# Design review: a minibinder against an Exiguobacterium acetyltransferase

The target was a GCN5-related N-acetyltransferase from Exiguobacterium.

Target sequence: MMEITSGTTEDGQWIREQLIAYNRQHVPATLFTETEPYCFLAWDEDEQLLGGVTASYVWNHLQVHFLWVDPENRIGGTGKQLMAKIESIAEEKSCSKILLDTFSFQAPGFYEKLGFEEYGRLPDHPAEGQTQYFFVKHL

Starting binder sequence: GRRERLYQAIAEHAKENGLDPEKVFKDPDAFFILAMLFSELDKSSDPKERAELRQALQDEADQLKAQQ

Structure prediction before any mutation:
């Protein structure tokens, strides 16, 4: 009879290590690079923070984590310029794609205008009537 | 200027909570969240909003400490 018990954080780390070792058997070695984090901040001429973006370089892609533009920011194009910096990094690293997800209550149309394509969605998430979108930009 | 004061506020907040400021600066998501919260705090004059922002700053520090 199988028993299932609660584990510790250390048990979780062990499991993660086992999965990574398995993945190394299946993913070409040329894709194993150290994850590289990125953060870019946009400032106005008075050094007020206008917005920012965070991402990670993983395998052969960039994963965008956060993009935020201060809702009180009167300077147009901040999000576009932050994403242009992300694309510049992806080109420097020879990435094949940029990945992100976003919600219907955010600005999914913004990413479509930047050349991102929807490859999936989760309806009624996180709440009824909302949608999570999964986007990719092929480079 | 204001940018330098923001970075200093993040470093002082980290130190006050027993966190290594250099590790916070190297964690782009943590750094960004703190930068956003301190930027909003700098702009706010509403006491209720300021109290909520200070609580959010403490919640972030507590979460980072729990990850140690």

All structures and binding outcomes here were computationally predicted, and none was measured in an experiment.

## Helix 1 and the center of helix 3

The first variant combined the binder mutations R2N, P28W, M36W and K43L. R2 had hydrogen-bonded to the target's D46 and E47, P28 had rested on target P37 and T54, M36 had touched target W68, and K43 had formed salt bridges with target D70 and E72. The variant ranked far below the starting design, which remained the baseline. It could not be placed reliably on the target, and the effects of added bulk and lost charge could not be separated.

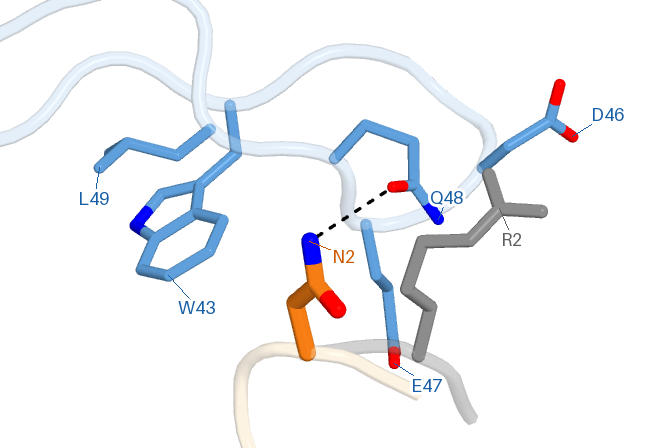
R2N near target D46, E47 and Q48, with the old side chain gray, the new one orange and target residues blue. Only one of the repeated predictions is pictured each time, with dashes for its possible hydrogen bonds; the text follows the consensus of the predictions, so the two can differ.

R3P replaced a helix 1 arginine that lay against target W43 and hydrogen-bonded through its backbone to target E47. This was predicted to weaken binding greatly, and no dependable complex emerged. Proline lacks both a long side chain and an amide hydrogen, so it may have disturbed packing and backbone bonding together.

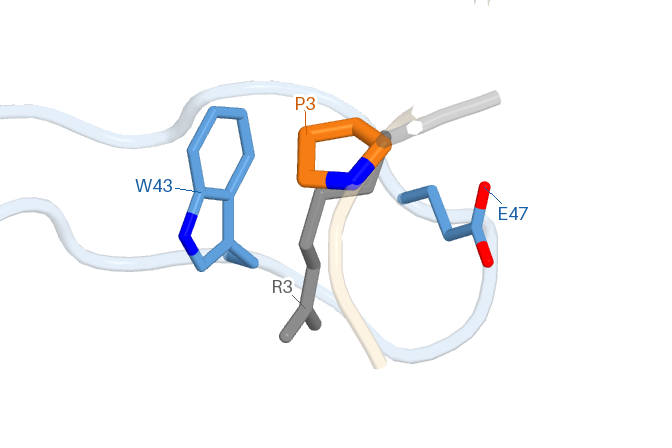
R3P beside target W43 and E47.

F32I, A35P, M36L and K43Y all fell in helix 3. F32 had nestled among target L41, G52, T54, F66 and W68, while A35 had grazed target L49, M36 had met target W68, and K43 had paired with target D70 and E72. The modelled interaction became far weaker, with no settled binding position. A proline within the helix and the loss of the central aromatic ring were both plausible causes.

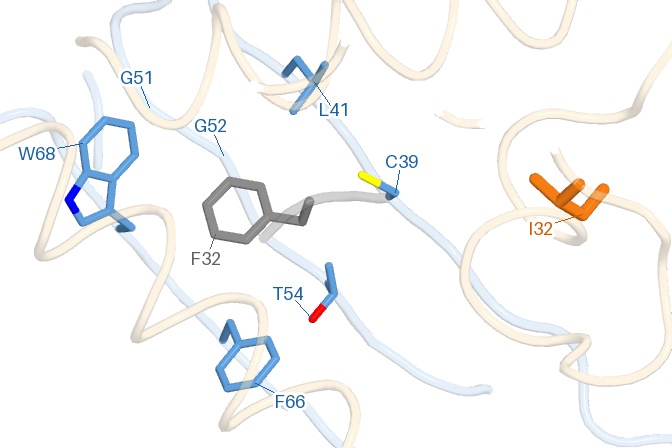
F32I laid onto the earlier design's pose, among target L41, T54, F66 and W68.

R2F changed the arginine that hydrogen-bonded to the backbone of target D46 and lay along target E47 and Q48. The variant ranked lower. F2 retained only the contacts with target E47, while binder R3 lost its packing there and binder K43 lost its salt bridge to target E72. An aromatic ring probably suited this polar loop poorly.

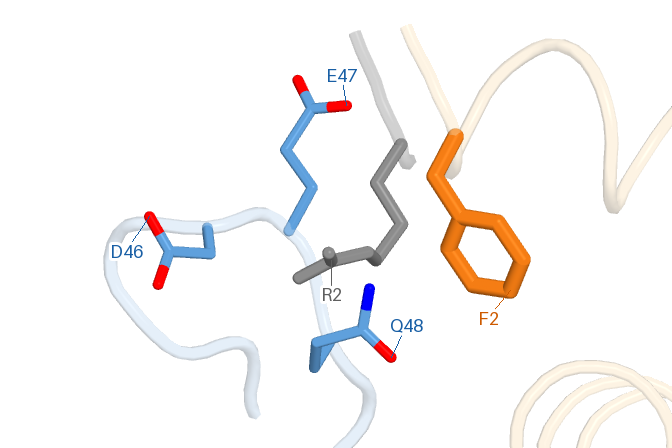
R2F beside target D46, E47 and Q48.

I33M altered a helix 3 residue that only brushed target F66. It was predicted to be tolerated, without a gain, and was not kept. M33 made no persistent target contact, suggesting that this position contributed little.

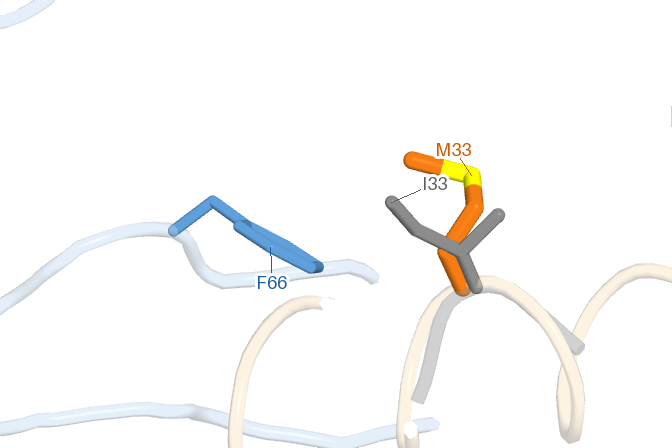
I33M near target F66.

The next variant carried R2D, F32Y, A35Q and S39N. R2 had engaged the target's D46–Q48 loop, F32 had covered the strands around target G52, and S39 had contacted target L49, which A35 scarcely reached. Together the mutations were expected to hurt badly, and the binder's placement became uncertain. A buried tyrosine hydroxyl or polar amides beside a leucine could have been costly, but none was tested alone.

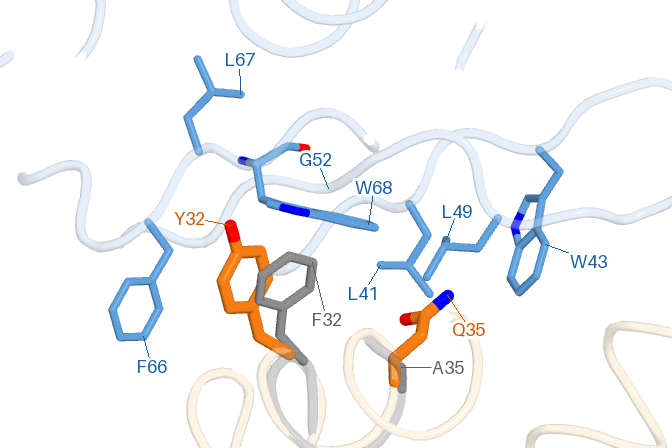
F32Y and A35Q laid onto the earlier design's pose, near target L41, W43, L49 and F66.

## Around target W68 and the D46–L49 loop

E40M replaced a helix 3 glutamate that sat close to the similarly charged target D70. The mutation was predicted to strengthen binding, and this variant became the baseline. M40 settled against target W68, although binder K43 lost its salt bridge to target E72. Relief of charge repulsion and new hydrophobic packing probably outweighed that loss.

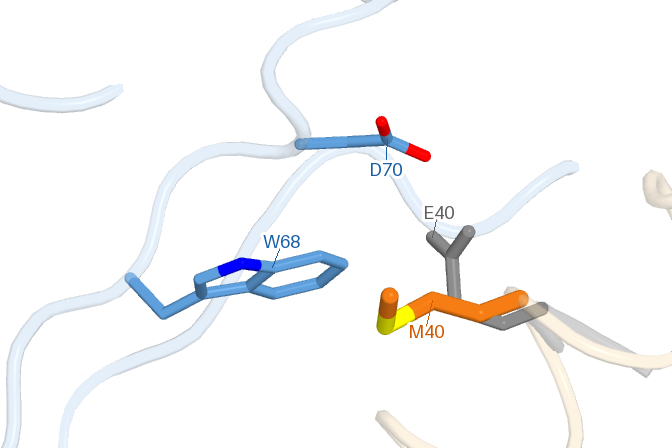
E40M beside target W68 and D70.

G1Y put a large ring on the binder's first residue, where glycine had made glancing contact with target E47. The modelled interaction got weaker. Y1 engaged no more closely, and binder R2 and R3 lost their backbone hydrogen bonds to target E47, with R2 also losing its packing there. Glycine's flexibility may have helped the neighboring backbone fit the loop.

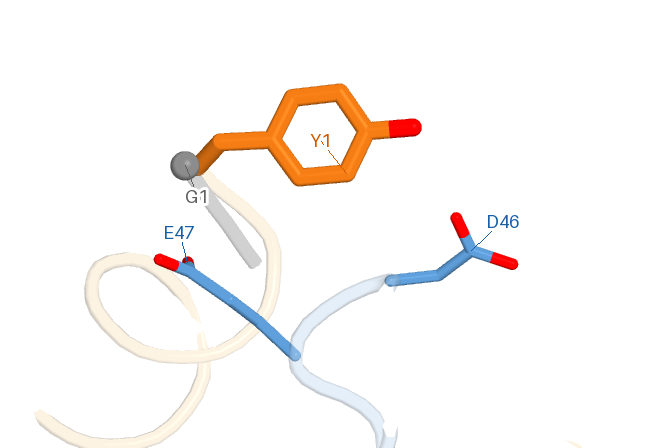
G1Y near target D46 and E47.

A35Y enlarged the helix 3 alanine that just reached target L49. This was predicted to be severely damaging, leaving no trustworthy bound structure. The rigid, hydroxyl-bearing ring may have been too long or too polar for the available space.

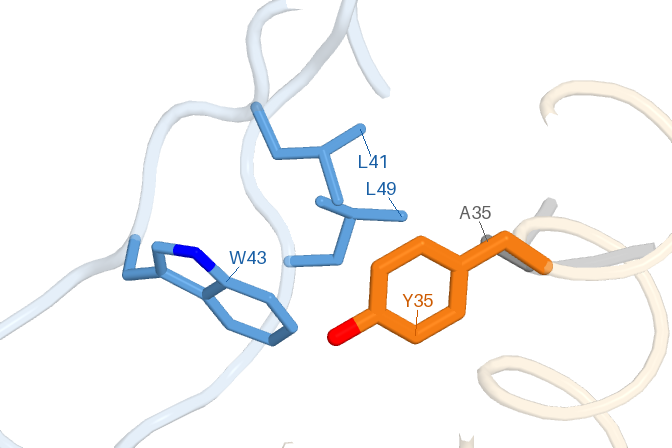
A35Y among target L41, W43 and L49.

M36V shortened a side chain that lay on target W68. The ranking hardly moved, so the baseline kept methionine. V36 still touched that tryptophan, while binder M40 lost contact with it and binder F32 gained contact with target C39. These shifts may have offset each other.

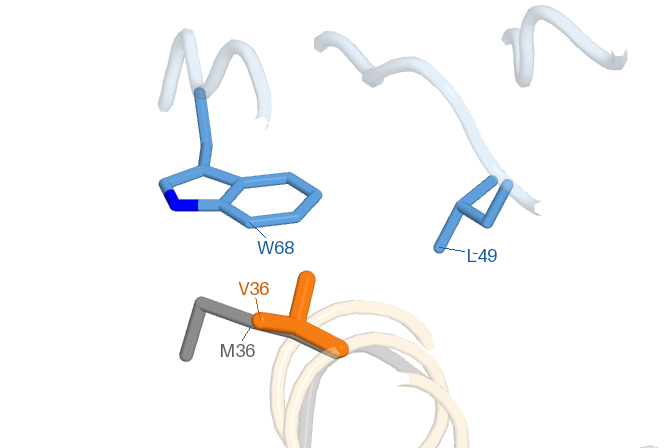
M36V near target L49 and W68.

R3Y, Y7Q, I33L and A35E spanned helices 1 and 3. R3 and Y7 had both leaned on target W43, I33 had by now rested on target F66, and A35 had skimmed target L49. The combination ranked far lower and yielded no reliable arrangement. Disrupted packing around the tryptophan, or an acid facing a hydrophobic surface, might have been responsible.

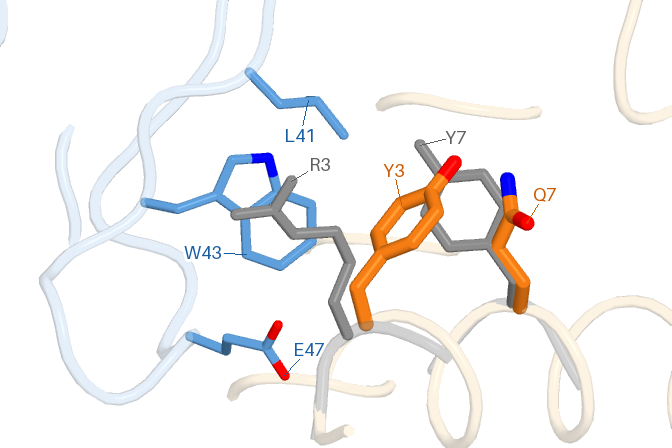
R3Y and Y7Q laid onto the earlier design's pose, near target L41, W43 and E47.

R2E reversed the charge of the residue contacting target D46, E47 and Q48. Predicted binding was essentially unchanged, and arginine stayed. E2 preserved the backbone hydrogen bond and packing with target E47 but gave up the other contacts. Because F2 had lost the same ones, its lower rank more likely reflected the ring or its effects on other residues. Positive charge seemed unnecessary here.

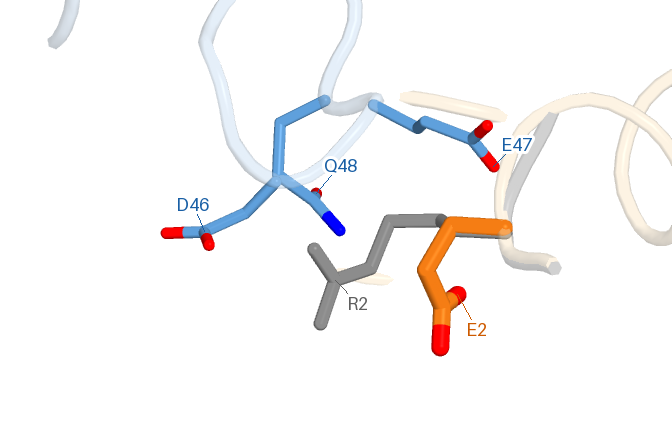
R2E beside target D46, E47 and Q48.

## Helix 3 along the target's strands and D70–E72 loop

K26A, M40L, K43R and S45K came together. M40 had touched target W68, and K43 had lain against target Q48 while pairing with target D70; K26 and S45 had no lasting target contacts. The variant ranked higher, and all four mutations entered the baseline. L40 stayed on target W68, R43 formed salt bridges with target D70 and E72, and A26 and K45 remained unengaged. Arginine's broad charged group may have spanned the acids better than lysine, although its contribution was not isolated.

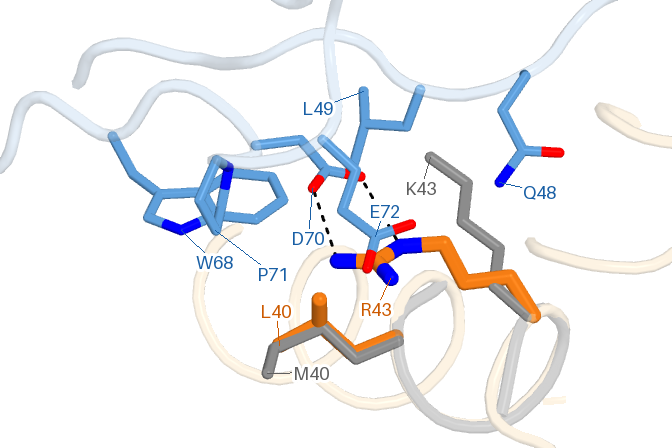
K43R and M40L near target W68, D70 and E72.

Another variant combined R2D, R3Y, D29H and R43E. R2 and R3 had held target E47, D29 had hydrogen-bonded to target T54 beside target H65 and F66, and R43 had bridged target D70 and E72. Binding was predicted to weaken sharply, and no credible complex formed. Repulsion between binder E43 and the target's acids was a likely contributor, but the other mutations could also have mattered.

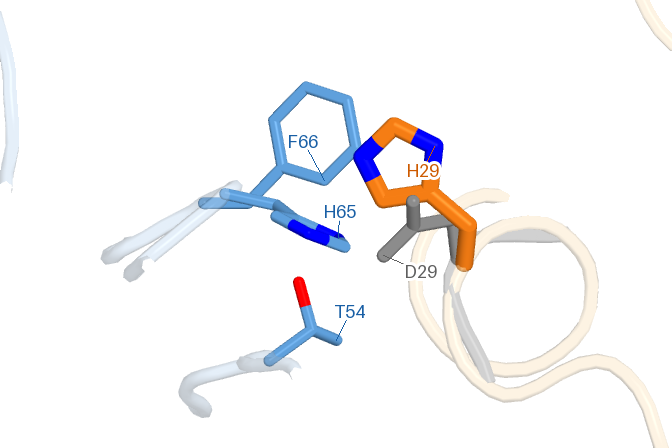
D29H laid onto the earlier design's pose, beside target T54, H65 and F66.

R3Y, Y7G, P28Y and F31T changed residues facing the target's strands. R3 and Y7 had contacted target W43, P28 had met target P37 and T54, and F31 had covered target C39 and L41. This set was expected to hurt greatly, and the binding geometry was unresolved. Stripping the rings from positions 7 and 31 may have removed packing that the new tyrosines could not replace.

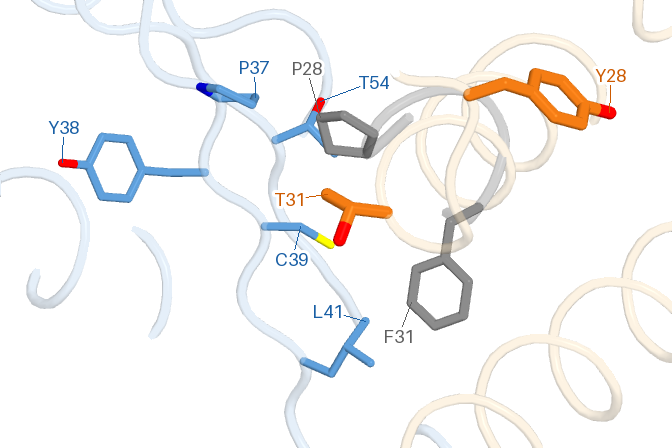
F31T and P28Y near target P37, C39, L41 and T54.

A35L changed the alanine that still made only marginal contact with target L49. It was predicted to be advantageous and was carried forward. L35 fitted against target L41, W43 and L49, and binder F32 gained contact with target G51. Leucine apparently filled a hydrophobic hollow that alanine had left open and that could not accommodate tyrosine.

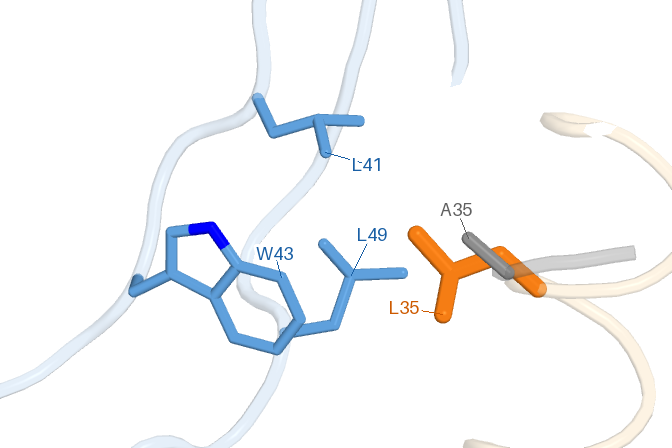
A35L among target L41, W43 and L49.

F32H, I33T, R43N and Q67Y followed. F32 had sat among target L41, F66 and W68, I33 had touched target F66, and R43 had paired with target D70 and E72; Q67, in helix 4, had no stable contact. The variant ranked far lower. H32 hydrogen-bonded to the backbone of target G52 and contacted target C39, V53 and T54, but left target L41, F66 and W68. T33 and N43 made only faint contacts, Y67 made no steady one, and binder D29 lost its hydrogen bond to target H65. The new hydrogen bond probably could not repay the lost packing and salt bridges.

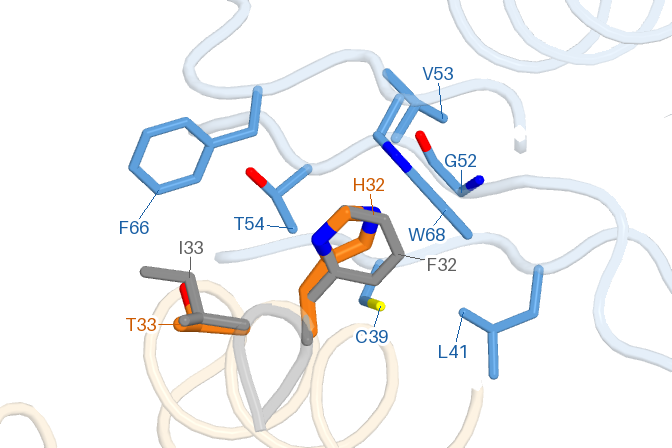
F32H and I33T near target G52, T54, F66 and W68.

F32L, I33E, M36W and S39W reshaped helix 3. F32 had lain over target G51 and G52, while I33, M36 and S39 had touched target F66, W68 and L49, respectively. The modelled interaction grew much weaker, and the binder had no well-defined position. Crowding by the tryptophans, a charge beside target F66 and loss of the F32 ring were all possible explanations.

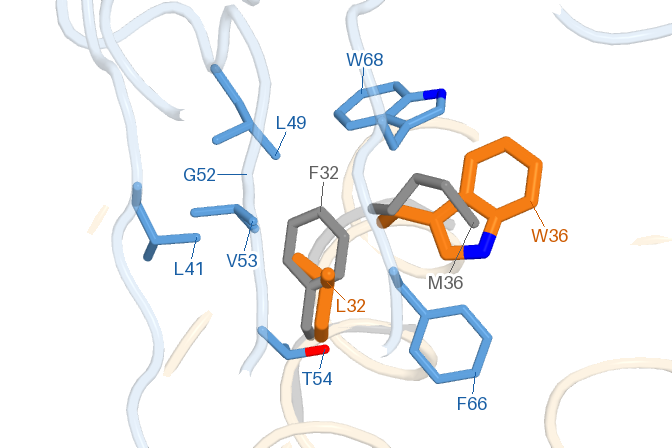
F32L and M36W near target L41, L49, F66 and W68.

## The interface as a whole

The best design carried K26A, A35L, E40L, K43R and S45K, with position 40 having passed through methionine. It ranked far higher than the start, and its interface was predicted with confidence.

Final binder sequence: GRRERLYQAIAEHAKENGLDPEKVFADPDAFFILLMLFSLLDRSKDPKERAELRQALQDEADQLKAQQ

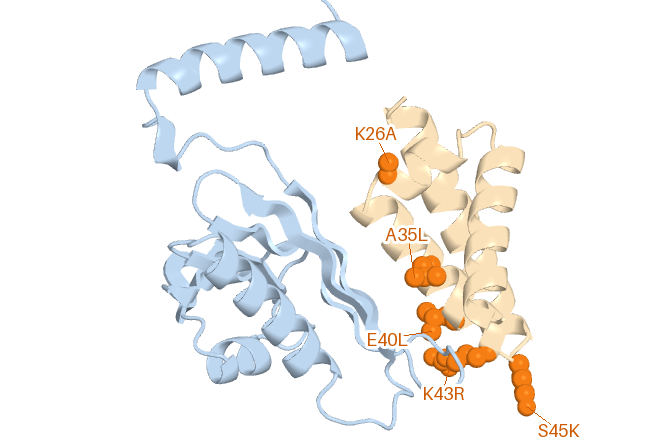
The final complex, with the target pale blue, the binder pale orange and side chains that differ from the start as orange spheres.

The predictions favored a hydrophobic helix 3 face laid across the target's strands. Binder F31 and F32 formed its aromatic center, L35 filled the space at target L41, W43 and L49, and positions 36 and 40 covered target W68. Methionine or valine served at 36, and methionine or leucine at 40. Every variant replacing F32 ranked far lower, though always with other mutations present.

At the edges, the favored design placed D29 against target T54 and H65, and R43 against target D70 and E72. Binder R3, L6 and Y7 gathered on target W43, while the backbone of R2 and R3 held target E47. Glutamate at 2 and methionine at 33 were tolerated.

The predictions argued against tyrosine at binder positions 1 or 35, phenylalanine at 2, proline at 3 and glutamate at 40, beside target D70. They favored moderately sized hydrophobic side chains added around an intact aromatic center.